The starting design is an antibody Fv set against a peptidase S24/S26A/S26B/S26C domain-containing protein from Gammaproteobacteria. Every structure and effect here is computed: a prediction, not an assay, decides each outcome.

Target: MSPISLQVLGDSMAPEFPDGCVVVSEPAGAVHDGCYVIADYKGETILRQLRLTAGEWYLEPLNSKYPHLKIDGPENIRGIVIQRAGRRRADRRSYL

Starting design: VH: EVQLVESGGGLVQPKGSLKLSCATSGFTFSDYSMHWVRQAPGKDLEWVARIRSKDLLYATYYAASVKDRITISRDDSQSMLYLEMNSLRSEDTAMYYCVRNPAPGYFTSLGFWGQGTTLTVSS VL: EIQMTQTTSSLSASLGDRVTISCRASQDIFNYLNWYQQQPDGAVKLLIYYSSNLHSGVPSRFSGSGSGTDYSLTITNLEQEDIATYFCQQSNIKYITFGGGTKLEIK

Backbone model:
């Protein structure tokens, strides 16, 4: 499956992923604790940091005003973010 | 059974105001994002606004064509969705649908639709 | 904003036929494409989500395909109940946009 470009909606992952930035994700792959994921949560596609602790799966925001969201497992994960795109080179990031 | 029942439509004068309601039942309302979608007579469907679920902090998003004139809101304790419209124009004449996102596991889509309520702005 | 185009505004077909309805996006939408059926009375239901997945309760004679900017809805074994208008819709970015619809009639 080819990488997918998605625009971030909202500020839950600010400042690293501000509202309106574009991320590139891989739809398949092994997840790990701390990776950034595109997830399906209650019918919405959202960007969060995945936390895997003691067999528990959480979608965590970088913006502390948002809640940590418990999920049942990998069926909610649609892709792993590998890149933050930007019009300027200085705004671009790669993630592994 | 999921039910979405819109009300509050009617005939209004230009520059007037109206508040549409959607009574919902058959699901845990606070768990779902909700939308308003409209369709002018003989025209395309047009998405108007979205309000996210409680866990996503009720974030709101609006189509550019209606921004600053329309407010989407919800009352989770009464399982009600609202659309408040001000400064109405003739192009706001349409059938207005209340829409819920689908069950978890589906991508963002417009899963369940009400029957609609008609707003007519006199010319 | 992403524009969605359904170039065919109406189709006539016979019971039992196979029809294909096309939808084109103004830019790549990465399969974030949904199909809806609007009955003559105005009732709307979701048929296909994420380009090719059937929504619960939708008959298997409906199928979706496509990628990039070009998408299709195929209905086989056409039935009387399939008289409706069919809309495509993209949801890849924060603004949701619909195609112009394709009205299907049974002759």
């Amino acid at each position: 499956m080819s990488p997918i470009s998605l625009q971030v909606l909202g500020d839950s992952m600010a400042p690293e992923f501000p509202d309106g930035c574009v991320v590139v994700s891989e739809p398949a792959g092994a997840v790990h604790d701390g990776c950034y994921v595109i997830a399906d949560y209650k019918g919405e596609t959202i960007l969060r940091q995945l936390r895997l602790t003691a067999g528990e799966w959480y979608l965590e925001p970088l913006n502390s005003k948002y809640p940590h969201l418990k999920i049942d497992g990998p069926e909610n994960i649609r892709g792993i973010v590998i890149q933050r795109a930007g019009r300027r080179r200085a705004d671009r990031r790669s993630y592994l | 059974e999921v039910q979405l029942v819109e009300s509050g439509g009617g005939l209004v004068q230009p520059k007037g105001s109206l508040k549409l309601s959607c009574a919902t039942s058959g699901f845990t309302f606070s768990d779902y994002s909700m939308h308003w979608v409209r369709q002018a007579p003989g025209k395309d469907l047009e998405w108007v606004a979205r309000i996210r679920s409680k866990d996503l902090l009720y974030a709101t998003y609006y189509a550019a064509s209606v921004k600053d004139r329309i407010t989407i809101s919800r009352d989770d304790s009464q399982s009600m969705l609202y659309l408040e419209m001000n400064s109405l124009r003739s192009e706001d004449t349409a059938m207005y649908y209340c829409v819920r996102n689908p069950a978890p596991g589906y991508f963002t889509s417009l899963g369940f639709w009400g029957q609609g309520t008609t707003l007519t702005v006199s010319s | 904003e992403i524009q969605m185009t359904q170039t065919t505004s109406s189709l006539s077909a016979s019971l039992g036929d196979r029809v294909t309805i096309s939808c084109r996006a103004s830019q790549d939408i990465f399969n974030y494409l949904n199909w809806y059926q609007q009955q003559p009375d105005g009732a709307v239901k979701l048929l296909i989500y994420y380009s090719s997945n059937l929504h619960s309760g939708v008959p298997s004679r409906f199928s979706g395909s496509g990628s990039g900017t070009d998408y299709s809805l195929t209905i086989t074994n056409l039935e009387q109940e399939d008289i409706a208008t069919y809309f495509c819709q993209q949801s890849n970015i924060k603004y949701i946009t619909f195609g112009g619809g394709t009205k299907l009639e049974i002759k």

Residues are numbered sequentially along each chain. The heavy chain meets the target around Y41 to I46, where heavy D31 and D55 form salt bridges with K42, and heavy S33 and R52 engage E44. Light F30, Y32 and I93 lie along the target strand from S5 to Q7. Both chains converge on the target's L9.

Round 1 tries light K94V, replacing a CDR-L3 lysine that rests against the target's L9. The variant ranks worse. Valine still touches L9, but heavy R52 no longer does, so a short, branched side chain may support this junction less well.

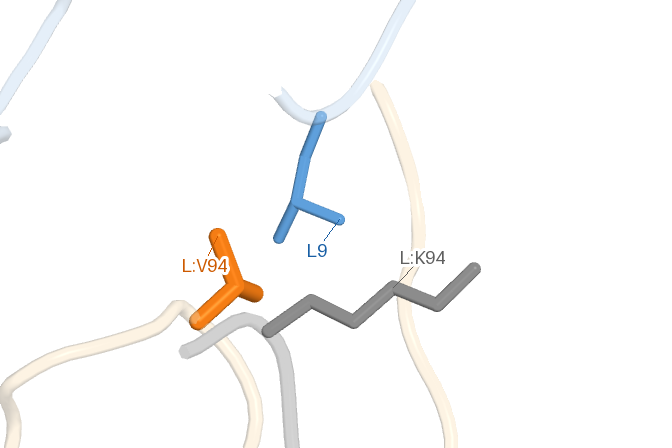
Light K94V beside target L9, with the old side chain gray, the new one orange and target residues blue. Here and below, any dashes link polar atoms that lie close in one sampled model; the text follows the consensus of the predictions, so the two can differ.

Round 2 makes heavy L56P in CDR-H2, where leucine lies against the target's E44 and I46. Predicted affinity falls sharply. The model cannot place the variant reliably; proline may both remove useful bulk and strain the loop.

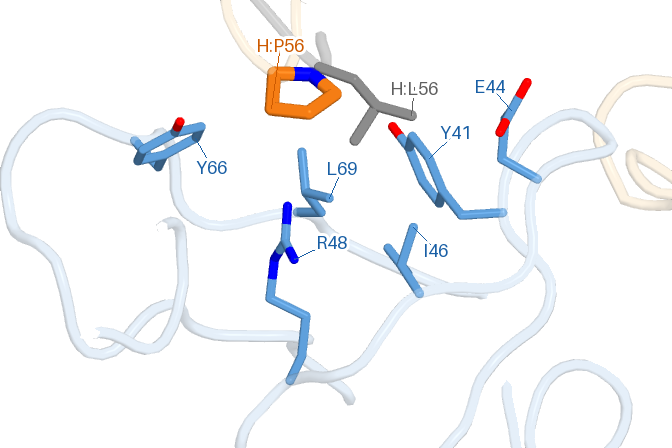
Heavy L56P, laid onto the earlier design's pose, near target Y41, E44 and I46.

Next door, heavy L57 leans on the target's Y66, and round 3 tests L57Y. This is a far poorer predicted binder. With no dependable pose to inspect, we can only suspect that the ring is too large.

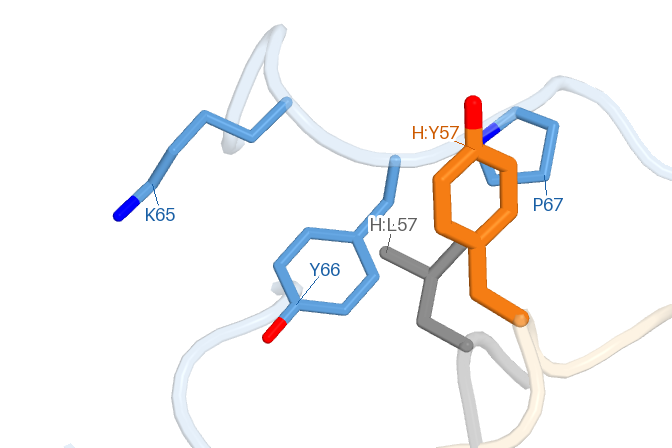
Heavy L57Y with target K65, Y66 and P67.

Round 4 puts phenylalanine against the same Y66 contact, with heavy L57F. It ranks far worse, and its placement is again uncertain. Both aromatics fare badly, which points to ring size or shape rather than tyrosine's hydroxyl.

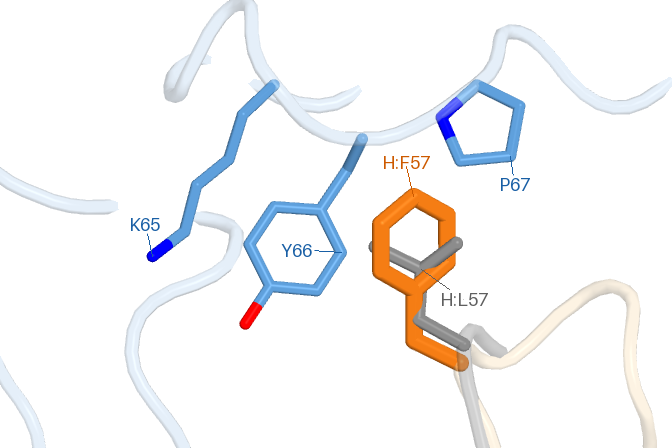
Heavy L57F with target K65, Y66 and P67.

Round 5 turns to heavy R52I. This CDR-H2 arginine touches the target's L9 and forms a salt bridge with E44. The change is predicted to impair binding. Isoleucine contacts E44 but loses both L9 and the salt bridge, so either reach or charge could matter.

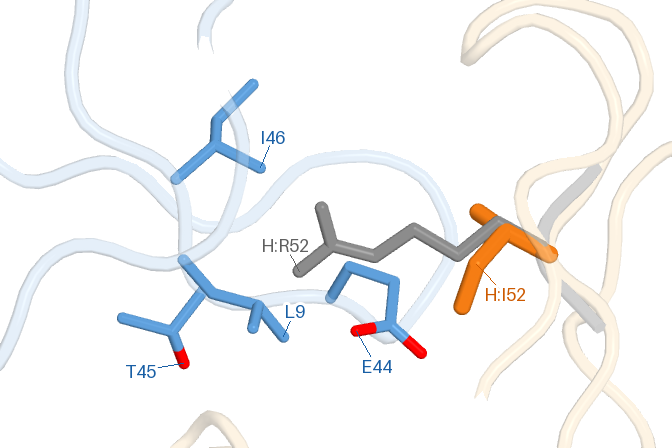
Heavy R52I among target L9, E44, T45 and I46.

In round 6, heavy R52F replaces the same arginine, between L9 and E44, with a neutral ring. The ranking is about level, and arginine stays. Phenylalanine touches both target residues, and heavy T108 gains a backbone hydrogen bond to target T45. Spanning the gap apparently can make up for the missing charge.

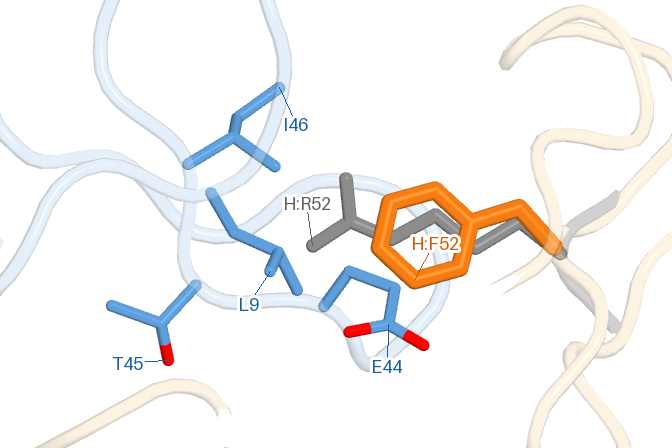
Heavy R52F among target L9, E44, T45 and I46.

Round 7 combines heavy R52N/F107D/T108H with light Y50F. R52 links the target's L9 and E44, the two CDR-H3 residues make no lasting contact, and light Y50 grazes target I4. The combination ranks far worse. No trustworthy pose emerges, and the blame cannot be assigned to one change.

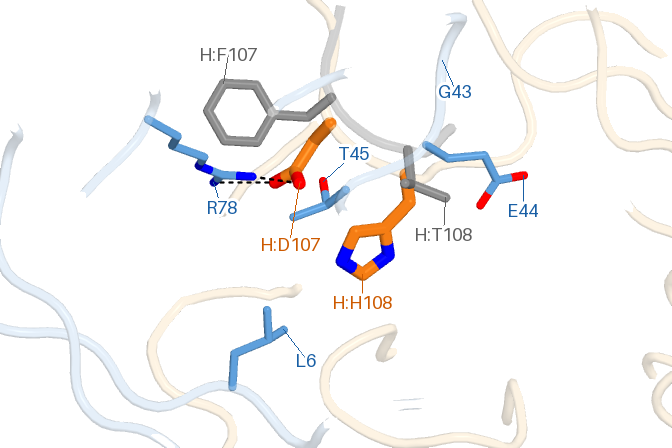
Heavy F107D/T108H near target L6, G43, E44, T45 and R78.

Round 8 tests heavy N101R, at a CDR-H3 asparagine that brushes the target's G43 and E44. Predicted affinity falls steeply. The complex is too uncertain to explain why, though arginine may be too bulky here despite the nearby acid.

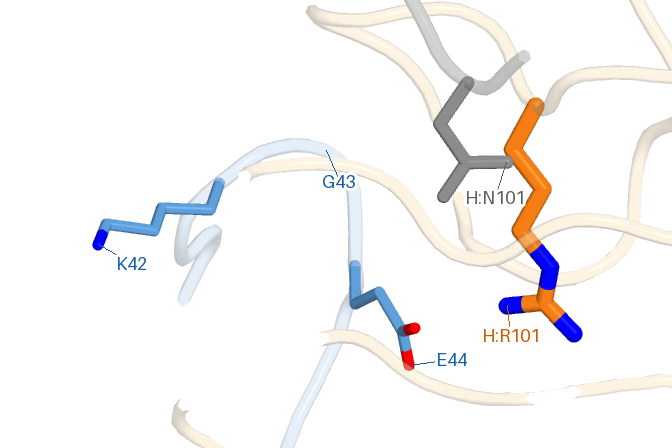
Heavy N101R beside target K42, G43 and E44.

Round 9, still working from the starting design, brings heavy Y106P/T108S and light F30Y/K94R. Neither heavy residue holds a steady contact, while light F30 sits on target S5 and K94 on L9. The result is a better predicted binder and becomes the best design so far. Heavy P106 skims the target's D40 and T45, heavy S108 skims T45, and light Y30 keeps S5. Light R94 keeps L9 and adds a salt bridge to target D19. That bridge is a plausible contributor, but no change is isolated, and all four carry forward.

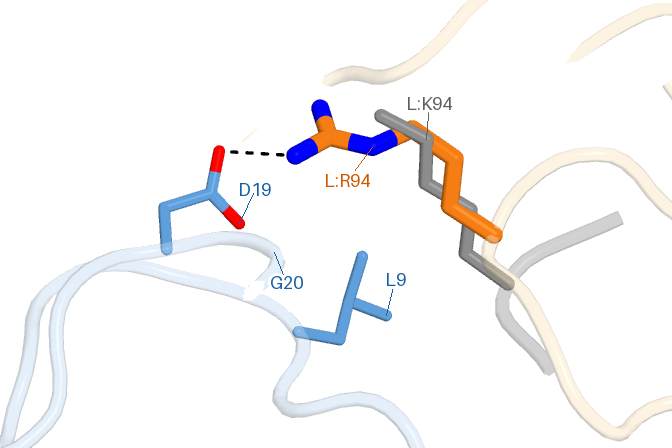
Light K94R with target L9, D19 and G20.

Round 10 makes light H55Q at a CDR-L2 position without any stable target contact. Predicted affinity is essentially unchanged, so histidine stays. Glutamine makes no stable contact either, as suits a position outside the interface.

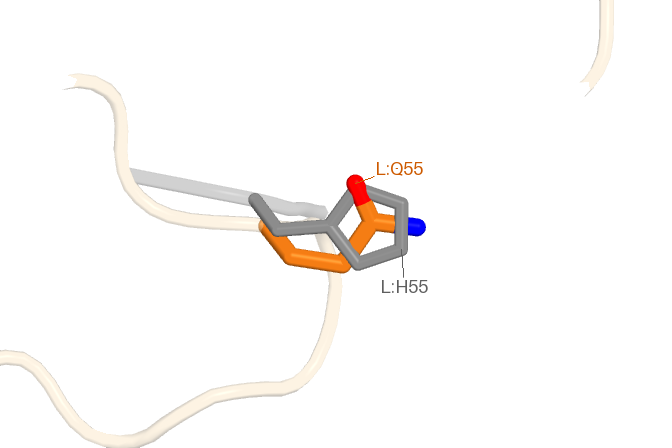
Light H55Q, with no target residue close enough to draw.

Round 11 pairs heavy D31Y with light Y30T. The aspartate forms a salt bridge with target K42, and the tyrosine covers S5. The pair ranks worse than the best design so far. Heavy Y31 touches K42 without pairing its charge, and light T30 trades S5 for I4. Either loss could be responsible.

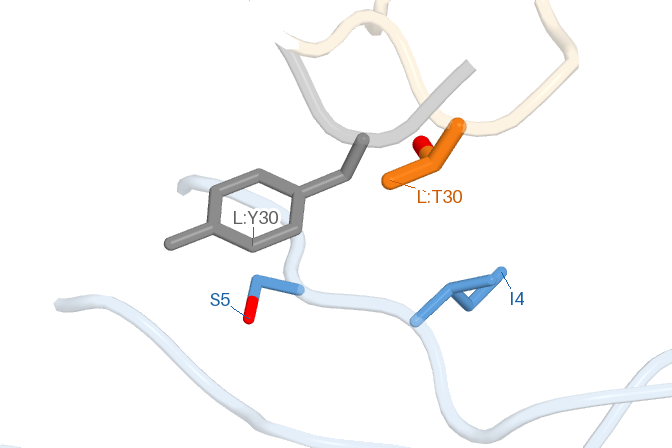
Light Y30T next to target I4 and S5.

Round 12 tries heavy F107D with light Y32F. By now F107 grazes the target's T45, while Y32 rests on I4 and L6. Together they are predicted to impair binding. D107 lightly contacts target D40, G43 and E44, and F32 touches L6 and T45. An acid placed among acids may be repelled, although the lost tyrosine hydroxyl could also matter.

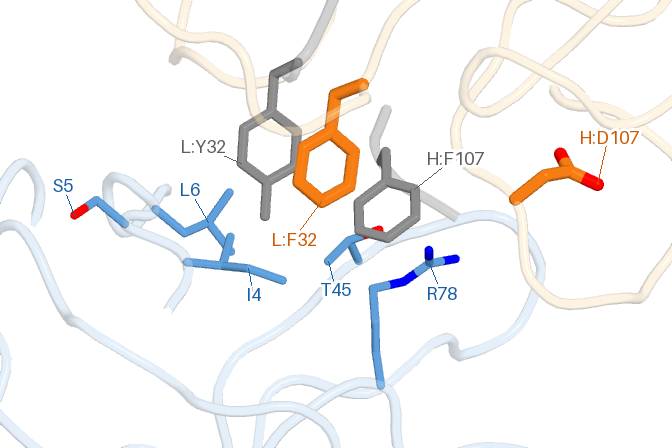
Light Y32F and heavy F107D near target I4, L6, T45 and R78.

Round 13 makes heavy R52G. In the best design so far, this arginine touches target L9, hydrogen-bonds to its backbone and pairs with E44. Predicted affinity falls. Glycine keeps no steady contact, supporting the inference that this position needs a large side chain.

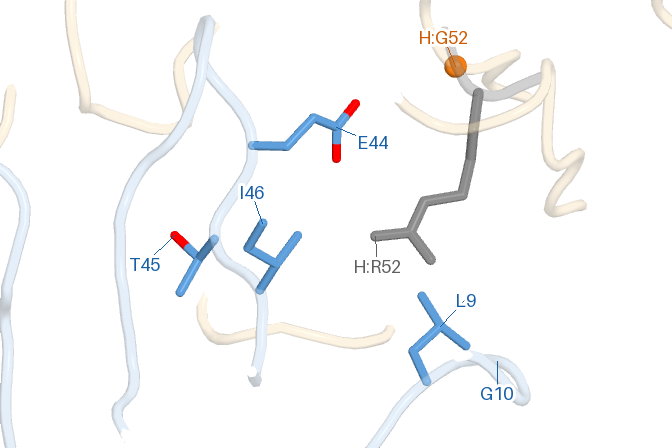
Heavy R52G among target L9, G10, E44 and I46.

Round 14 alters CDR-H3 with heavy P102D/G105S. The proline brushes target G43, and the glycine brushes D40, G43 and T45. This variant ranks better, and both changes are kept. D102 has no lasting contact and S105 only grazes T45, but the pose shifts. Heavy Y32 reaches target G43, heavy P106 reaches R78, and light Y32 hydrogen-bonds to the S5 backbone, while heavy N101 loses a hydrogen bond to E44. The benefit probably comes indirectly, through loop shape.

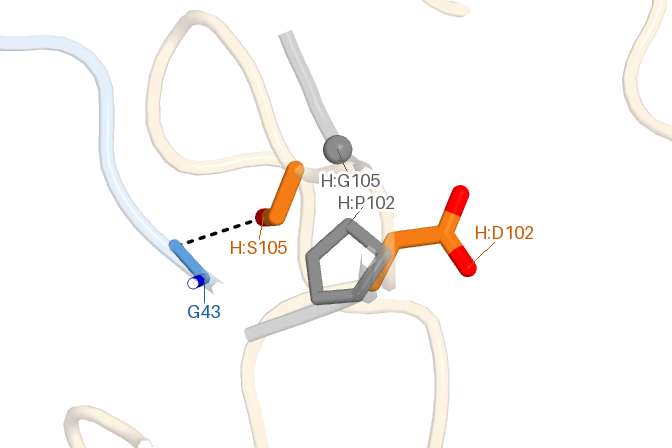
Heavy P102D/G105S near target G43.

Round 15 tests light I93Y in CDR-L3, where isoleucine lies against the target's Q7. Predicted affinity rises, and the change is kept. Tyrosine spreads across target Q7, V8, L9, D19 and G20 and hydrogen-bonds to D19, so a large ring with a polar tip appears to suit this patch. Elsewhere, heavy N101 regains its bond to E44, and heavy Y32 moves from G43 to K42. Heavy D55 gains P67 but loses its K42 salt bridge, and heavy L56 leaves I46.

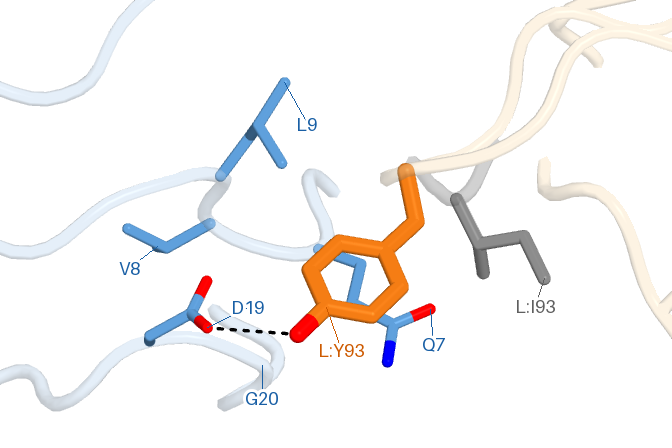
Light I93Y against target Q7, V8, L9, D19 and G20.

The best design overall carries heavy P102D/G105S/Y106P/T108S and light F30Y/I93Y/K94R. It ranks far better than the start, and its interface is predicted with confidence.

Final design: VH: EVQLVESGGGLVQPKGSLKLSCATSGFTFSDYSMHWVRQAPGKDLEWVARIRSKDLLYATYYAASVKDRITISRDDSQSMLYLEMNSLRSEDTAMYYCVRNDAPSPFSSLGFWGQGTTLTVSS VL: EIQMTQTTSSLSASLGDRVTISCRASQDIYNYLNWYQQQPDGAVKLLIYYSSNLHSGVPSRFSGSGSGTDYSLTITNLEQEDIATYFCQQSNYRYITFGGGTKLEIK

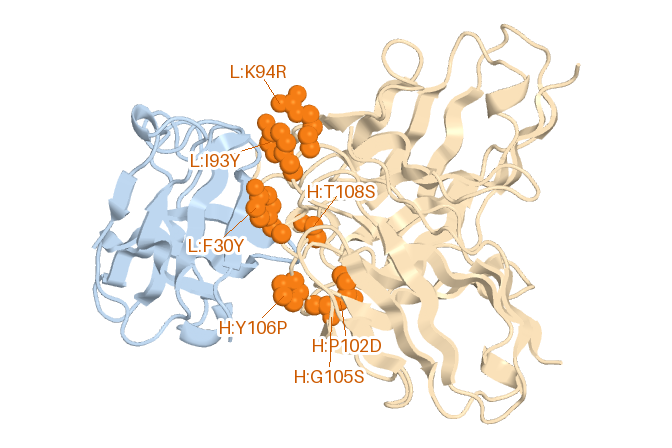
The whole final complex, with the target pale blue, the binder pale orange and side chains that differ from the start as orange spheres.

Against this target, the predictions favor a binder that covers the strand leading to L9 while holding the stretch from Y41 to T45. The clearest single gain is tyrosine at light 93, which meets target D19 alongside a long, basic arginine at light 94. Tyrosines at light 30 and 32 cover the target's S5 and L6. Heavy 52 needs enough size to span L9 and E44, from arginine or, about equally, phenylalanine. In the final model, heavy D31 pairs with target K42, small polar residues at heavy 33 and 101 bond to E44, and heavy P106 and F107 lie against R78.

The predictions also favor keeping leucine at heavy 56 and 57. They argue most strongly against proline at heavy 56, aromatics at heavy 57 and arginine at heavy 101, and plainly against smaller side chains at heavy 52 or valine at light 94. Aspartate at heavy 107 and the loss of heavy D31 also look unfavorable, though both were tried only alongside other changes.